Designing a minibinder against a mycobacterial ASCH domain-containing protein

An acidic surface poses a chemical problem: a binder has to cover the nonpolar patches between the carboxylates without leaving polar groups stripped of both water and partners. The site considered here, on an ASCH domain-containing protein from Mycobacteriaceae, mixes aspartates and glutamates with valines and exposed loop backbone. The binder has 74 residues and meets it with two helices. All structures and effects on binding below come from computation, not experiment.

Target sequence: MGVINEYFLASSDAAAADVLDTGPTNAVIGPDPGSELASLEAILLGLDPVSDEAVSLVSRDDHAVDVAHHDDYSCMVVKIASGTTQLIASATLDELRPHLQRWARTEDFAGTTDADLHEMMTALHPLFVSAASDPGQALYVWISL

Starting binder: KKKKKMNKEEKIEQIKLLALIFIANVEEAYDEYIKALEKAGGDGDNSKRAFYRFLSKVAWAWKIFSQAVEFILQ

Structure prediction before any mutation:
Amino acid sequence: MGVINEYFLASSDAAAADVLDTGPTNAVIGPDPGSELASLEAILLGLDPVSDEAVSLVSRDDHAVDVAHHDDYSCMVVKIASGTTQLIASATLDELRPHLQRWARTEDFAGTTDADLHEMMTALHPLFVSAASDPGQALYVWISL
Amino acid sequence: KKKKKMNKEEKIEQIKLLALIFIANVEEAYDEYIKALEKAGGDGDNSKRAFYRFLSKVAWAWKIFSQAVEFILQ
Repeated sequence: MGVINEYFLASSDAAAADVLDTGPTNAVIGPDPGSELASLEAILLGLDPVSDEAVSLVSRDDHAVDVAHHDDYSCMVVKIASGTTQLIASATLDELRPHLQRWARTEDFAGTTDADLHEMMTALHPLFVSAASDPGQALYVWISL
Repeated sequence: KKKKKMNKEEKIEQIKLLALIFIANVEEAYDEYIKALEKAGGDGDNSKRAFYRFLSKVAWAWKIFSQAVEFILQ
């Protein structure tokens, strides 16, 4: 049943695309970069995550842009928008905690506790911070279907 | 990378494959939506939450499909 989403840093779209066949090294498993990450972004922006405005975040031109894929889409690499990265990186883990609780309820992360979600973000958040602070890096997600 | 130029027939066949993948993604999102409605048990807020989650997953599936078609047609 599982799509796997592995978050990683790369110095360019070309470098990120190179991981398509093998998957990234030193990656962190995280949320679906399309719908699930956009829901967290909506919460951080002060939008109602259950609204047309929140859904429209998924459709933005720079949201989770396709960088590489197999012809049959068994694997793909997408790029996280710099604005999304900066938004998440601008909050500390302590500041994120109430938002993560709201996010968990909105996305119905079945079988996942608030503590599990916080642990995931503890591993994931440093990647957002690194990408936001280093203009030579960006954040990407390898998606295995 | 080798120069690869799909003729019209090859482009159509690839787009059909992508459309089938899109349909499969929407069907999966719909199945999840129905299960979430059953959990909601008639609660209005939880039913609305399930519906907007479904809309977001469909929007994501469409974005994947439309970007893939754009790559083929460029």

Each mutant is compared with the parent sequence, meaning the best design so far. Changes always refer to the binder.

We begin with p.Gln14Tyr + p.Ala59Leu + p.Ile64Leu. Gln14, in helix 1, hydrogen-bonds to the backbone of target Asp71. In helix 2, Ala59 rests on target Val58, and Ile64 on target Tyr73 and Met76. Relative to the parent sequence, these changes make the predicted interaction far weaker. No reliable binding arrangement emerges, so contacts cannot tell us which is responsible.

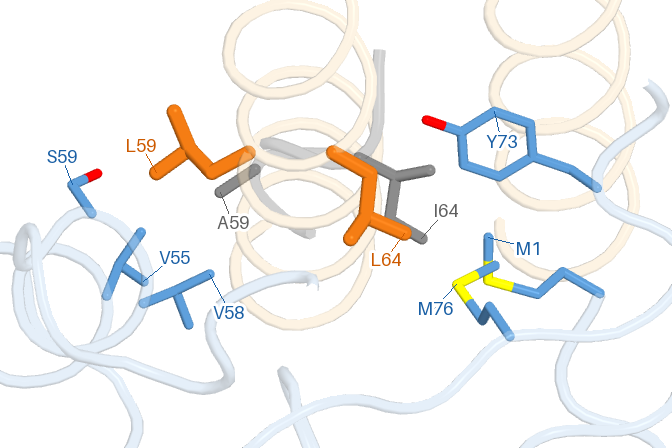
Changes p.Ile64Leu and p.Ala59Leu near target Val55, Val58, Tyr73 and Met76, with old side chains gray, new ones orange and target residues blue. Here and below, any dashes link polar atoms that lie close in one sampled model; the description keeps to bonds found in a majority of the models.

The change p.Arg49Ile replaces a helix 2 arginine lying against target Val50 and Thr106. The computed call: better, and this mutant becomes the parent sequence. Ile49 sits against target Arg105 and Thr106, while binder Arg53 loses its hydrogen bond to the backbone of target Glu107. A compact, uncharged side chain plausibly suits a spot beside a target arginine better than another positive charge does.

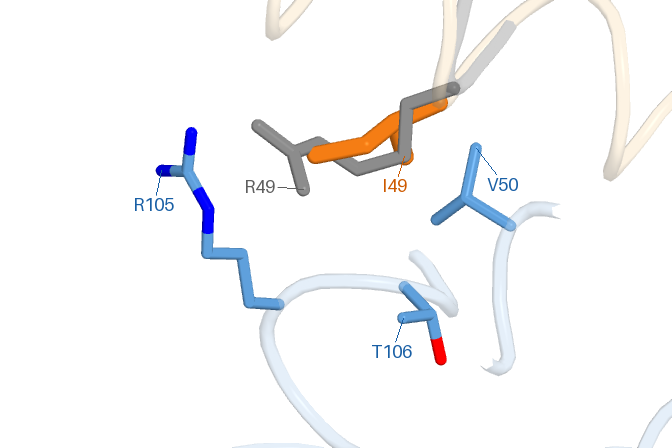
Change p.Arg49Ile with target Val50, Arg105 and Thr106.

In p.Glu38Lys + p.Asp45Glu + p.Phe71Asn, the original Glu38 has no lasting target contact, Asp45 grazes target Arg105, and Phe71 leans on target Asp66 and His69. Binding is predicted to stay about the same, so the parent sequence stands. Lys38 and Glu45 find no steady partner and Asn71 only brushes the target, suggesting that the phenyl ring contributes little.

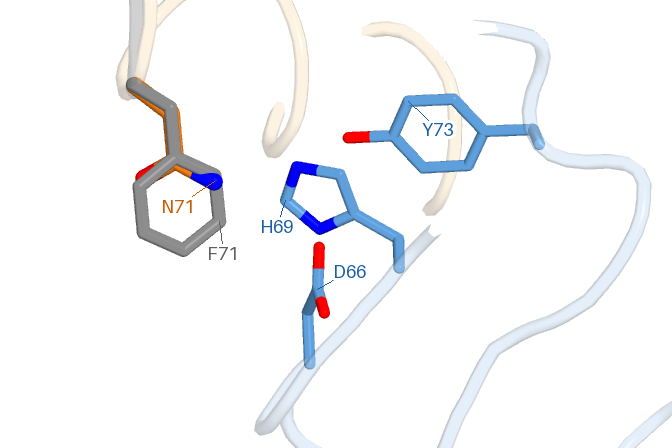
Change p.Phe71Asn with target Asp66, His69 and Tyr73.

Now take p.Leu18Val + p.Ile49Phe + p.Arg53Tyr. Leu18 touches target Tyr73, Ile49 touches target Arg105 and Thr106, and Arg53 forms a salt bridge with target Glu107. Together the changes make the modelled interaction weaker. Val18 keeps its partner, Phe49 adds target Val50 and Phe109, and Tyr53 hydrogen-bonds to target Glu36 and Glu107. Losing a positive charge beside these carboxylates may outweigh the new contacts, though no change is isolated.

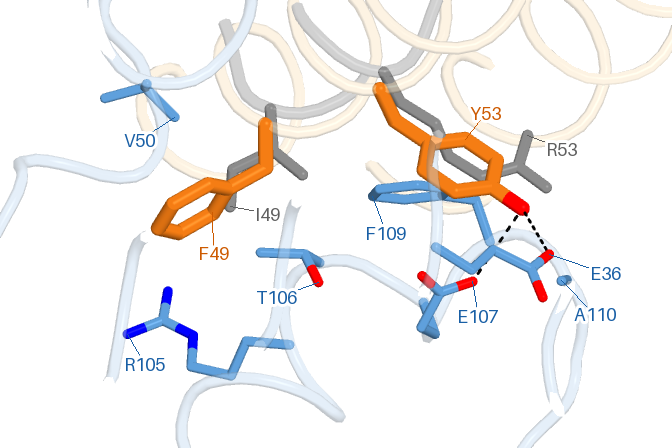
Changes p.Arg53Tyr and p.Ile49Phe with target Glu36, Val50, Arg105, Thr106, Glu107 and Phe109.

The mutant p.Asp45Glu + p.Ile64Glu + p.Phe71Tyr alters the aspartate near target Arg105, the isoleucine on target Tyr73 and Met76, and the ring on target Asp66 and His69. The prediction: worse. Glu45 and Tyr71 make no steady contact, while Glu64 brings its negative charge close to target Asp66. Binder Gln14 and Trp60 also lose hydrogen bonds. Repulsion at a formerly nonpolar contact is a likely, though unproven, cause.

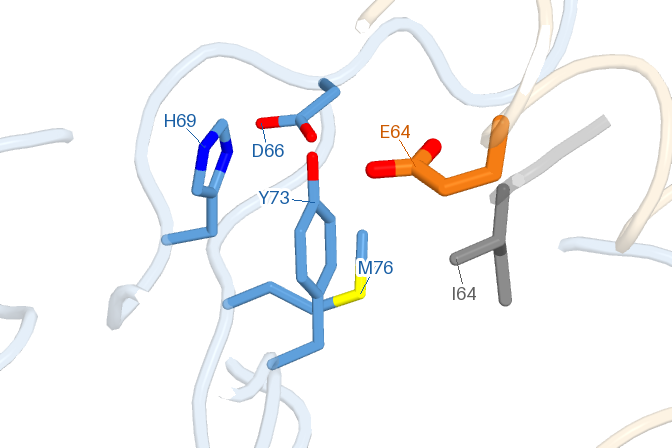
Change p.Ile64Glu with target Asp66, Tyr73 and Met76.

On its own, p.Ala59Leu enlarges the alanine facing target Val58. Against the parent sequence, it is predicted to give a far poorer binder. Leu59 reaches both Val55 and Val58 of the target, so the contacts alone do not explain the loss. Perhaps the helix approaches too closely here to seat a larger group comfortably. The same change may account for much of the first mutant's decline.

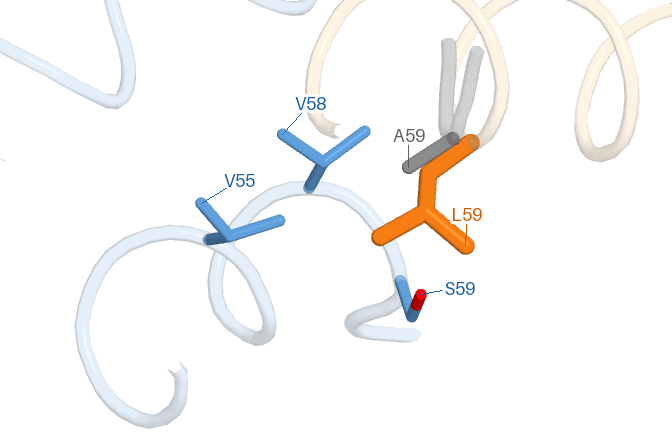
Change p.Ala59Leu with target Val55, Val58 and Ser59.

In helix 1, p.Leu17Phe replaces a leucine that just reaches target Asp71 and Asp72. The predicted interaction is neither stronger nor weaker, and the change is not kept. Phe17 settles against target Asp72, but a carboxylate probably offers a nonpolar ring little reward.

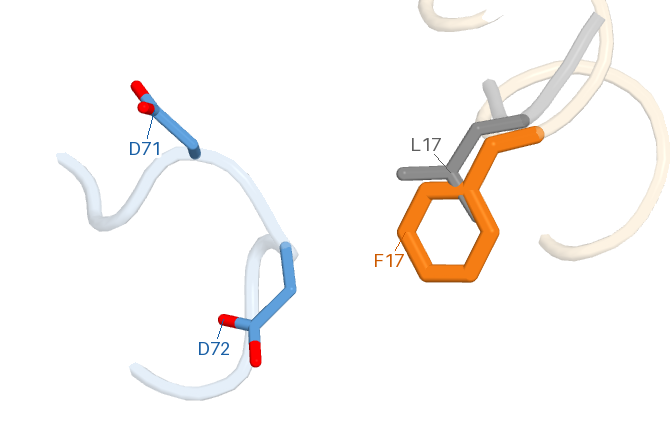
Change p.Leu17Phe with target Asp71 and Asp72.

With p.Lys63Phe we exchange a helix 2 lysine that hydrogen-bonds to the backbone of target Arg60 and His63. The computed verdict: far worse. The mutant cannot be placed on the target with confidence. An ammonium group can donate hydrogen bonds to backbone carbonyls and a phenyl ring cannot, so the lysine probably anchors the binder to this loop.

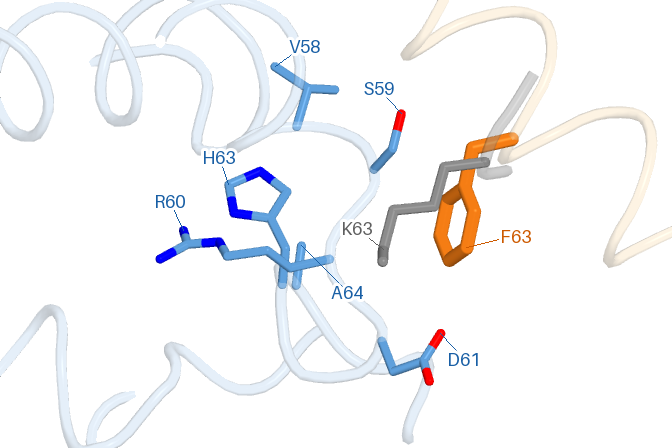
Change p.Lys63Phe with target Arg60, Asp61 and His63.

Consider p.Trp60Tyr + p.Lys63Leu + p.Phe71Met. Trp60 hydrogen-bonds to target Asp32 and covers target Gly34, Val58 and Ala64; Lys63 holds the target's loop backbone; Phe71 meets target Asp66 and His69. The result is expected to be a much poorer binder. Again there is no trustworthy complex to inspect. Removing the lysine's donor group could be enough, leaving the cost of replacing tryptophan unknown.

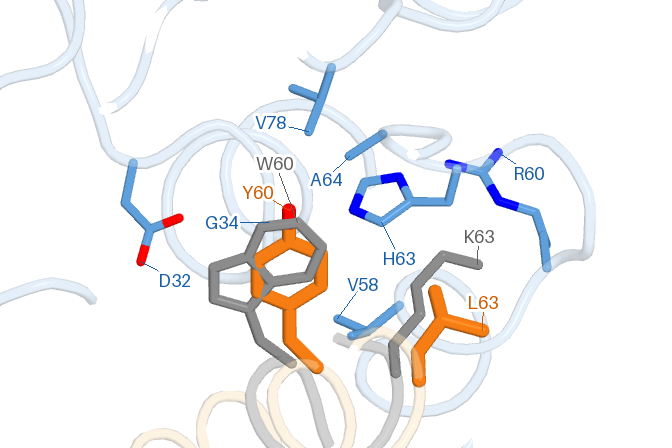
Changes p.Trp60Tyr and p.Lys63Leu with target Asp32, Gly34, Arg60, His63 and Ala64.

The mutant p.Lys1Met + p.Leu18Phe + p.Phe71His alters the unengaged N-terminal lysine, the leucine on target Tyr73, and the ring on target Asp66 and His69. The modelled interaction is about as strong as before, and the parent sequence stays. Phe18 spreads over target Asp71 and Tyr73, while His71 retains target His69. These positions appear to tolerate some variation.

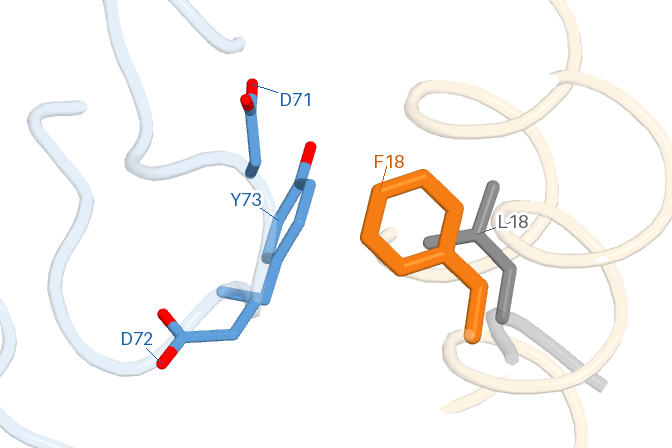
Change p.Leu18Phe with target Asp71, Asp72 and Tyr73.

Next comes p.Leu17Phe + p.Ile21Leu + p.Ser56Tyr. Leu17 grazes target Asp71 and Asp72, Ile21 rests on target Asp72, and Ser56 scarcely reaches target Ser35, Val55 and Val58. The predicted call: better, and all three changes enter the parent sequence. Phe17 meets target Asp72, and Leu21 target Tyr73. Tyr56 nestles among target Ser35, Ala38, Ser39, Ala54, Val55 and Val58, and hydrogen-bonds to the backbone of target Pro49. Tyrosine seems to fill a hollow that serine leaves open, burying its ring while satisfying its hydroxyl. Since p.Leu17Phe alone has no clear effect, Tyr56 is the likeliest contributor, but it is not separated from Leu21.

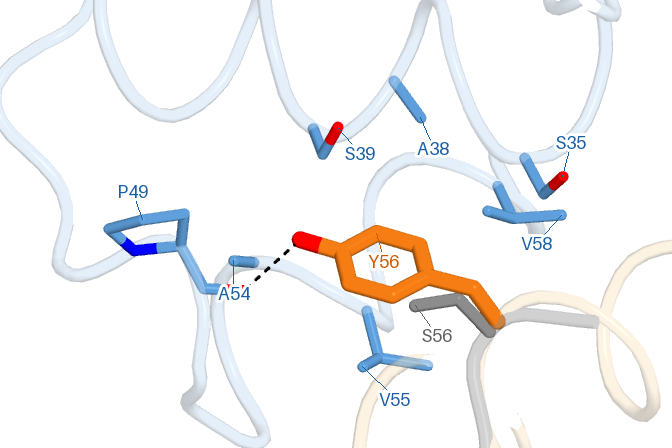
Change p.Ser56Tyr with target Ser35, Ala38, Ser39, Pro49, Ala54, Val55 and Val58.

The change p.Ala36Ser adds a hydroxyl to a helix 1 residue with no lasting target contact. Against the new parent sequence, predicted binding is essentially unchanged, and the change is dropped. Ser36 also lacks a target partner, which presumably explains why.

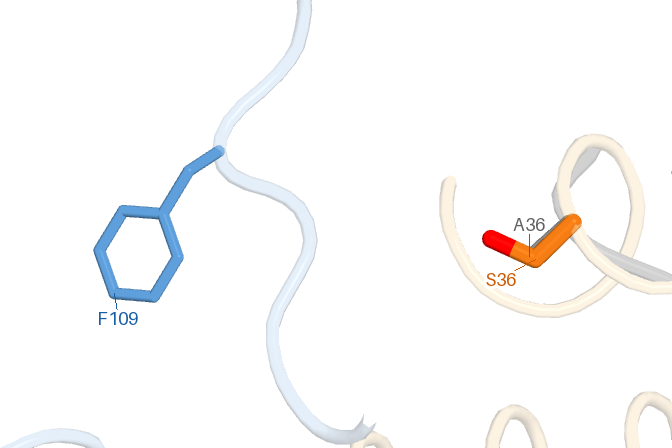
Change p.Ala36Ser with target Phe109.

In p.Asp45Trp + p.Lys63Tyr + p.Gln67Tyr, Asp45 starts without a steady contact, Lys63 bonds to the backbone of target Arg60 and His63, and Gln67 to that of target Asp66. The changes make the computed interaction weaker. Trp45 reaches target Val50, and Tyr67 trades the hydrogen bond for packing against target Val65 and Asp66. Tyr63 hydrogen-bonds to the backbone of target Asp61 and Ala64. Its hydroxyl may be an incomplete substitute for lysine's charged tip, although the other changes could share the blame.

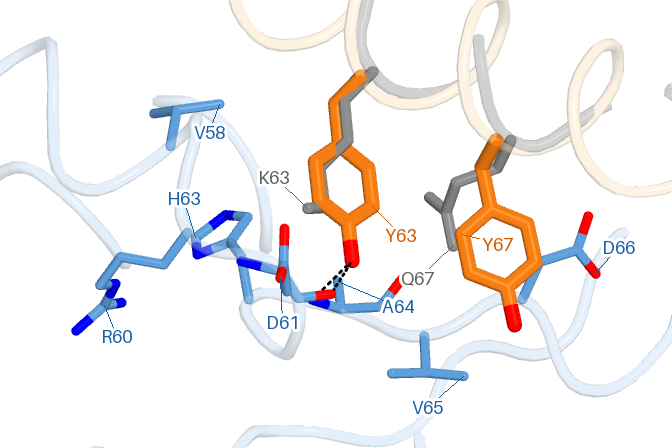
Changes p.Lys63Tyr and p.Gln67Tyr with target Arg60, Asp61, His63, Ala64, Val65 and Asp66.

The mutant p.Arg53Lys + p.Leu55Lys + p.Phe71His replaces an arginine paired with target Glu36 and Glu107, a leucine on target Val55, and a now disengaged phenylalanine. The computed call: no real difference, so none is kept. Lys53 only skims target Glu107 and Asp108, and His71 stays free. Lys55 still touches target Val55 and forms a salt bridge with target Asp52. Ion pairing gained in one place may offset that lost in another.

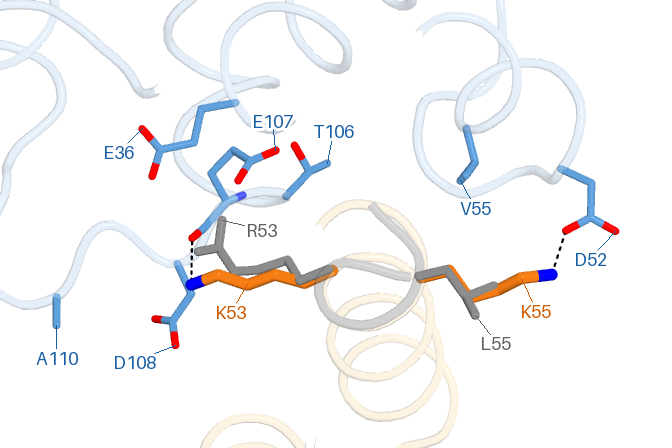
Changes p.Arg53Lys and p.Leu55Lys with target Glu36, Asp52, Val55 and Glu107.

Taken alone, p.Phe71His swaps that disengaged ring near the binder's C-terminus. It is predicted to leave binding much as it is, and the parent sequence holds. His71 has no steady partner either, consistent with a peripheral position.

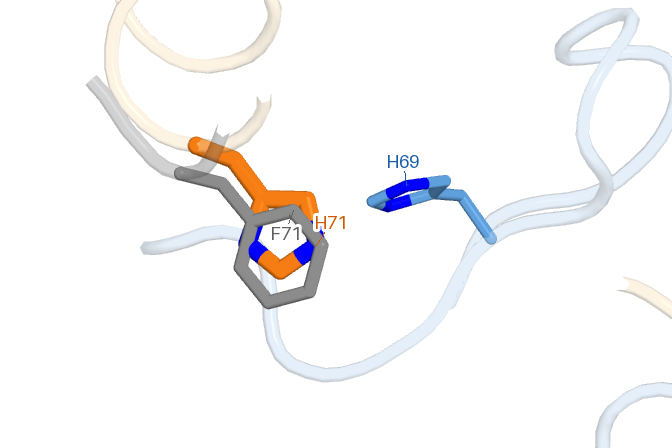
Change p.Phe71His with target His69.

The change p.Asp45Glu lengthens a helix 2 side chain that has no regular contact with the target. The modelled interaction becomes neither stronger nor weaker, and the change is left out. Glu45 keeps the same charge and remains unengaged, so the target probably senses little difference.

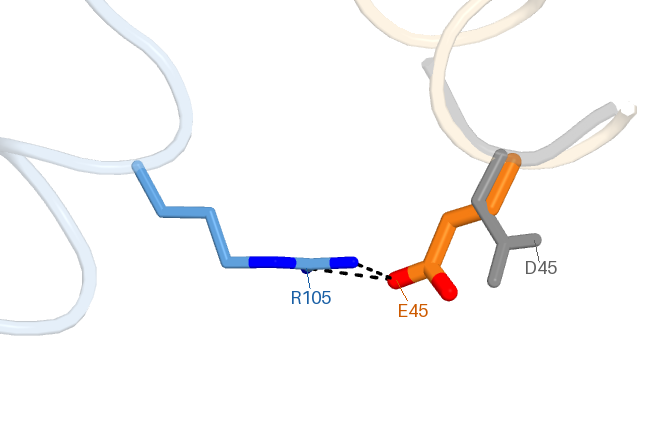
Change p.Asp45Glu with target Arg105.

The best design overall carries p.Leu17Phe + p.Ile21Leu + p.Arg49Ile + p.Ser56Tyr. Its interface is modelled with confidence, and it is predicted to bind far better than the starting binder.

Final binder: KKKKKMNKEEKIEQIKFLALLFIANVEEAYDEYIKALEKAGGDGDNSKIAFYRFLYKVAWAWKIFSQAVEFILQ

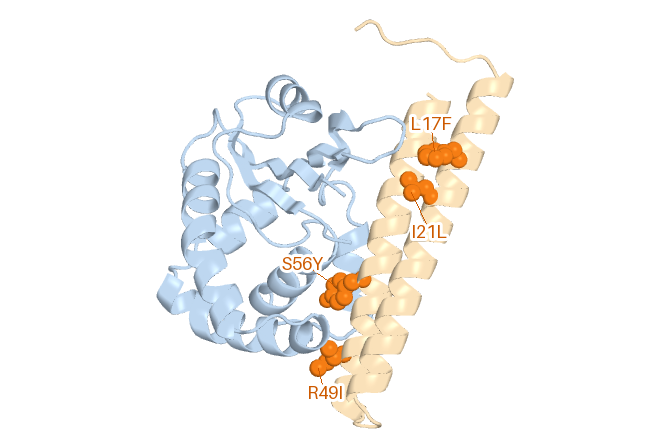
The final complex, with the target pale blue, the binder pale orange and side chains that differ from the start as orange spheres.

The predictions favor an interface carried mainly by binder helix 2. Single changes support a compact nonpolar residue at 49, a small one at 59, and lysine at 63 to bond with the target's loop backbone. Combined changes suggest tyrosine in the hollow at 56, a nonpolar residue at 64, and a positive charge at 53 facing the target's glutamates. The best model also keeps hydrogen bonds from binder Gln14, Tyr52, Trp60 and Gln67, with binder Leu18 and Leu21 against target Tyr73, though their individual worth is untested.

Binder positions 36, 45 and 71 appear to offer little gain. The things to avoid, on these predictions, are added bulk at 59, a side chain unable to donate hydrogen bonds at 63, and probably a negative charge at 64 beside target Asp66.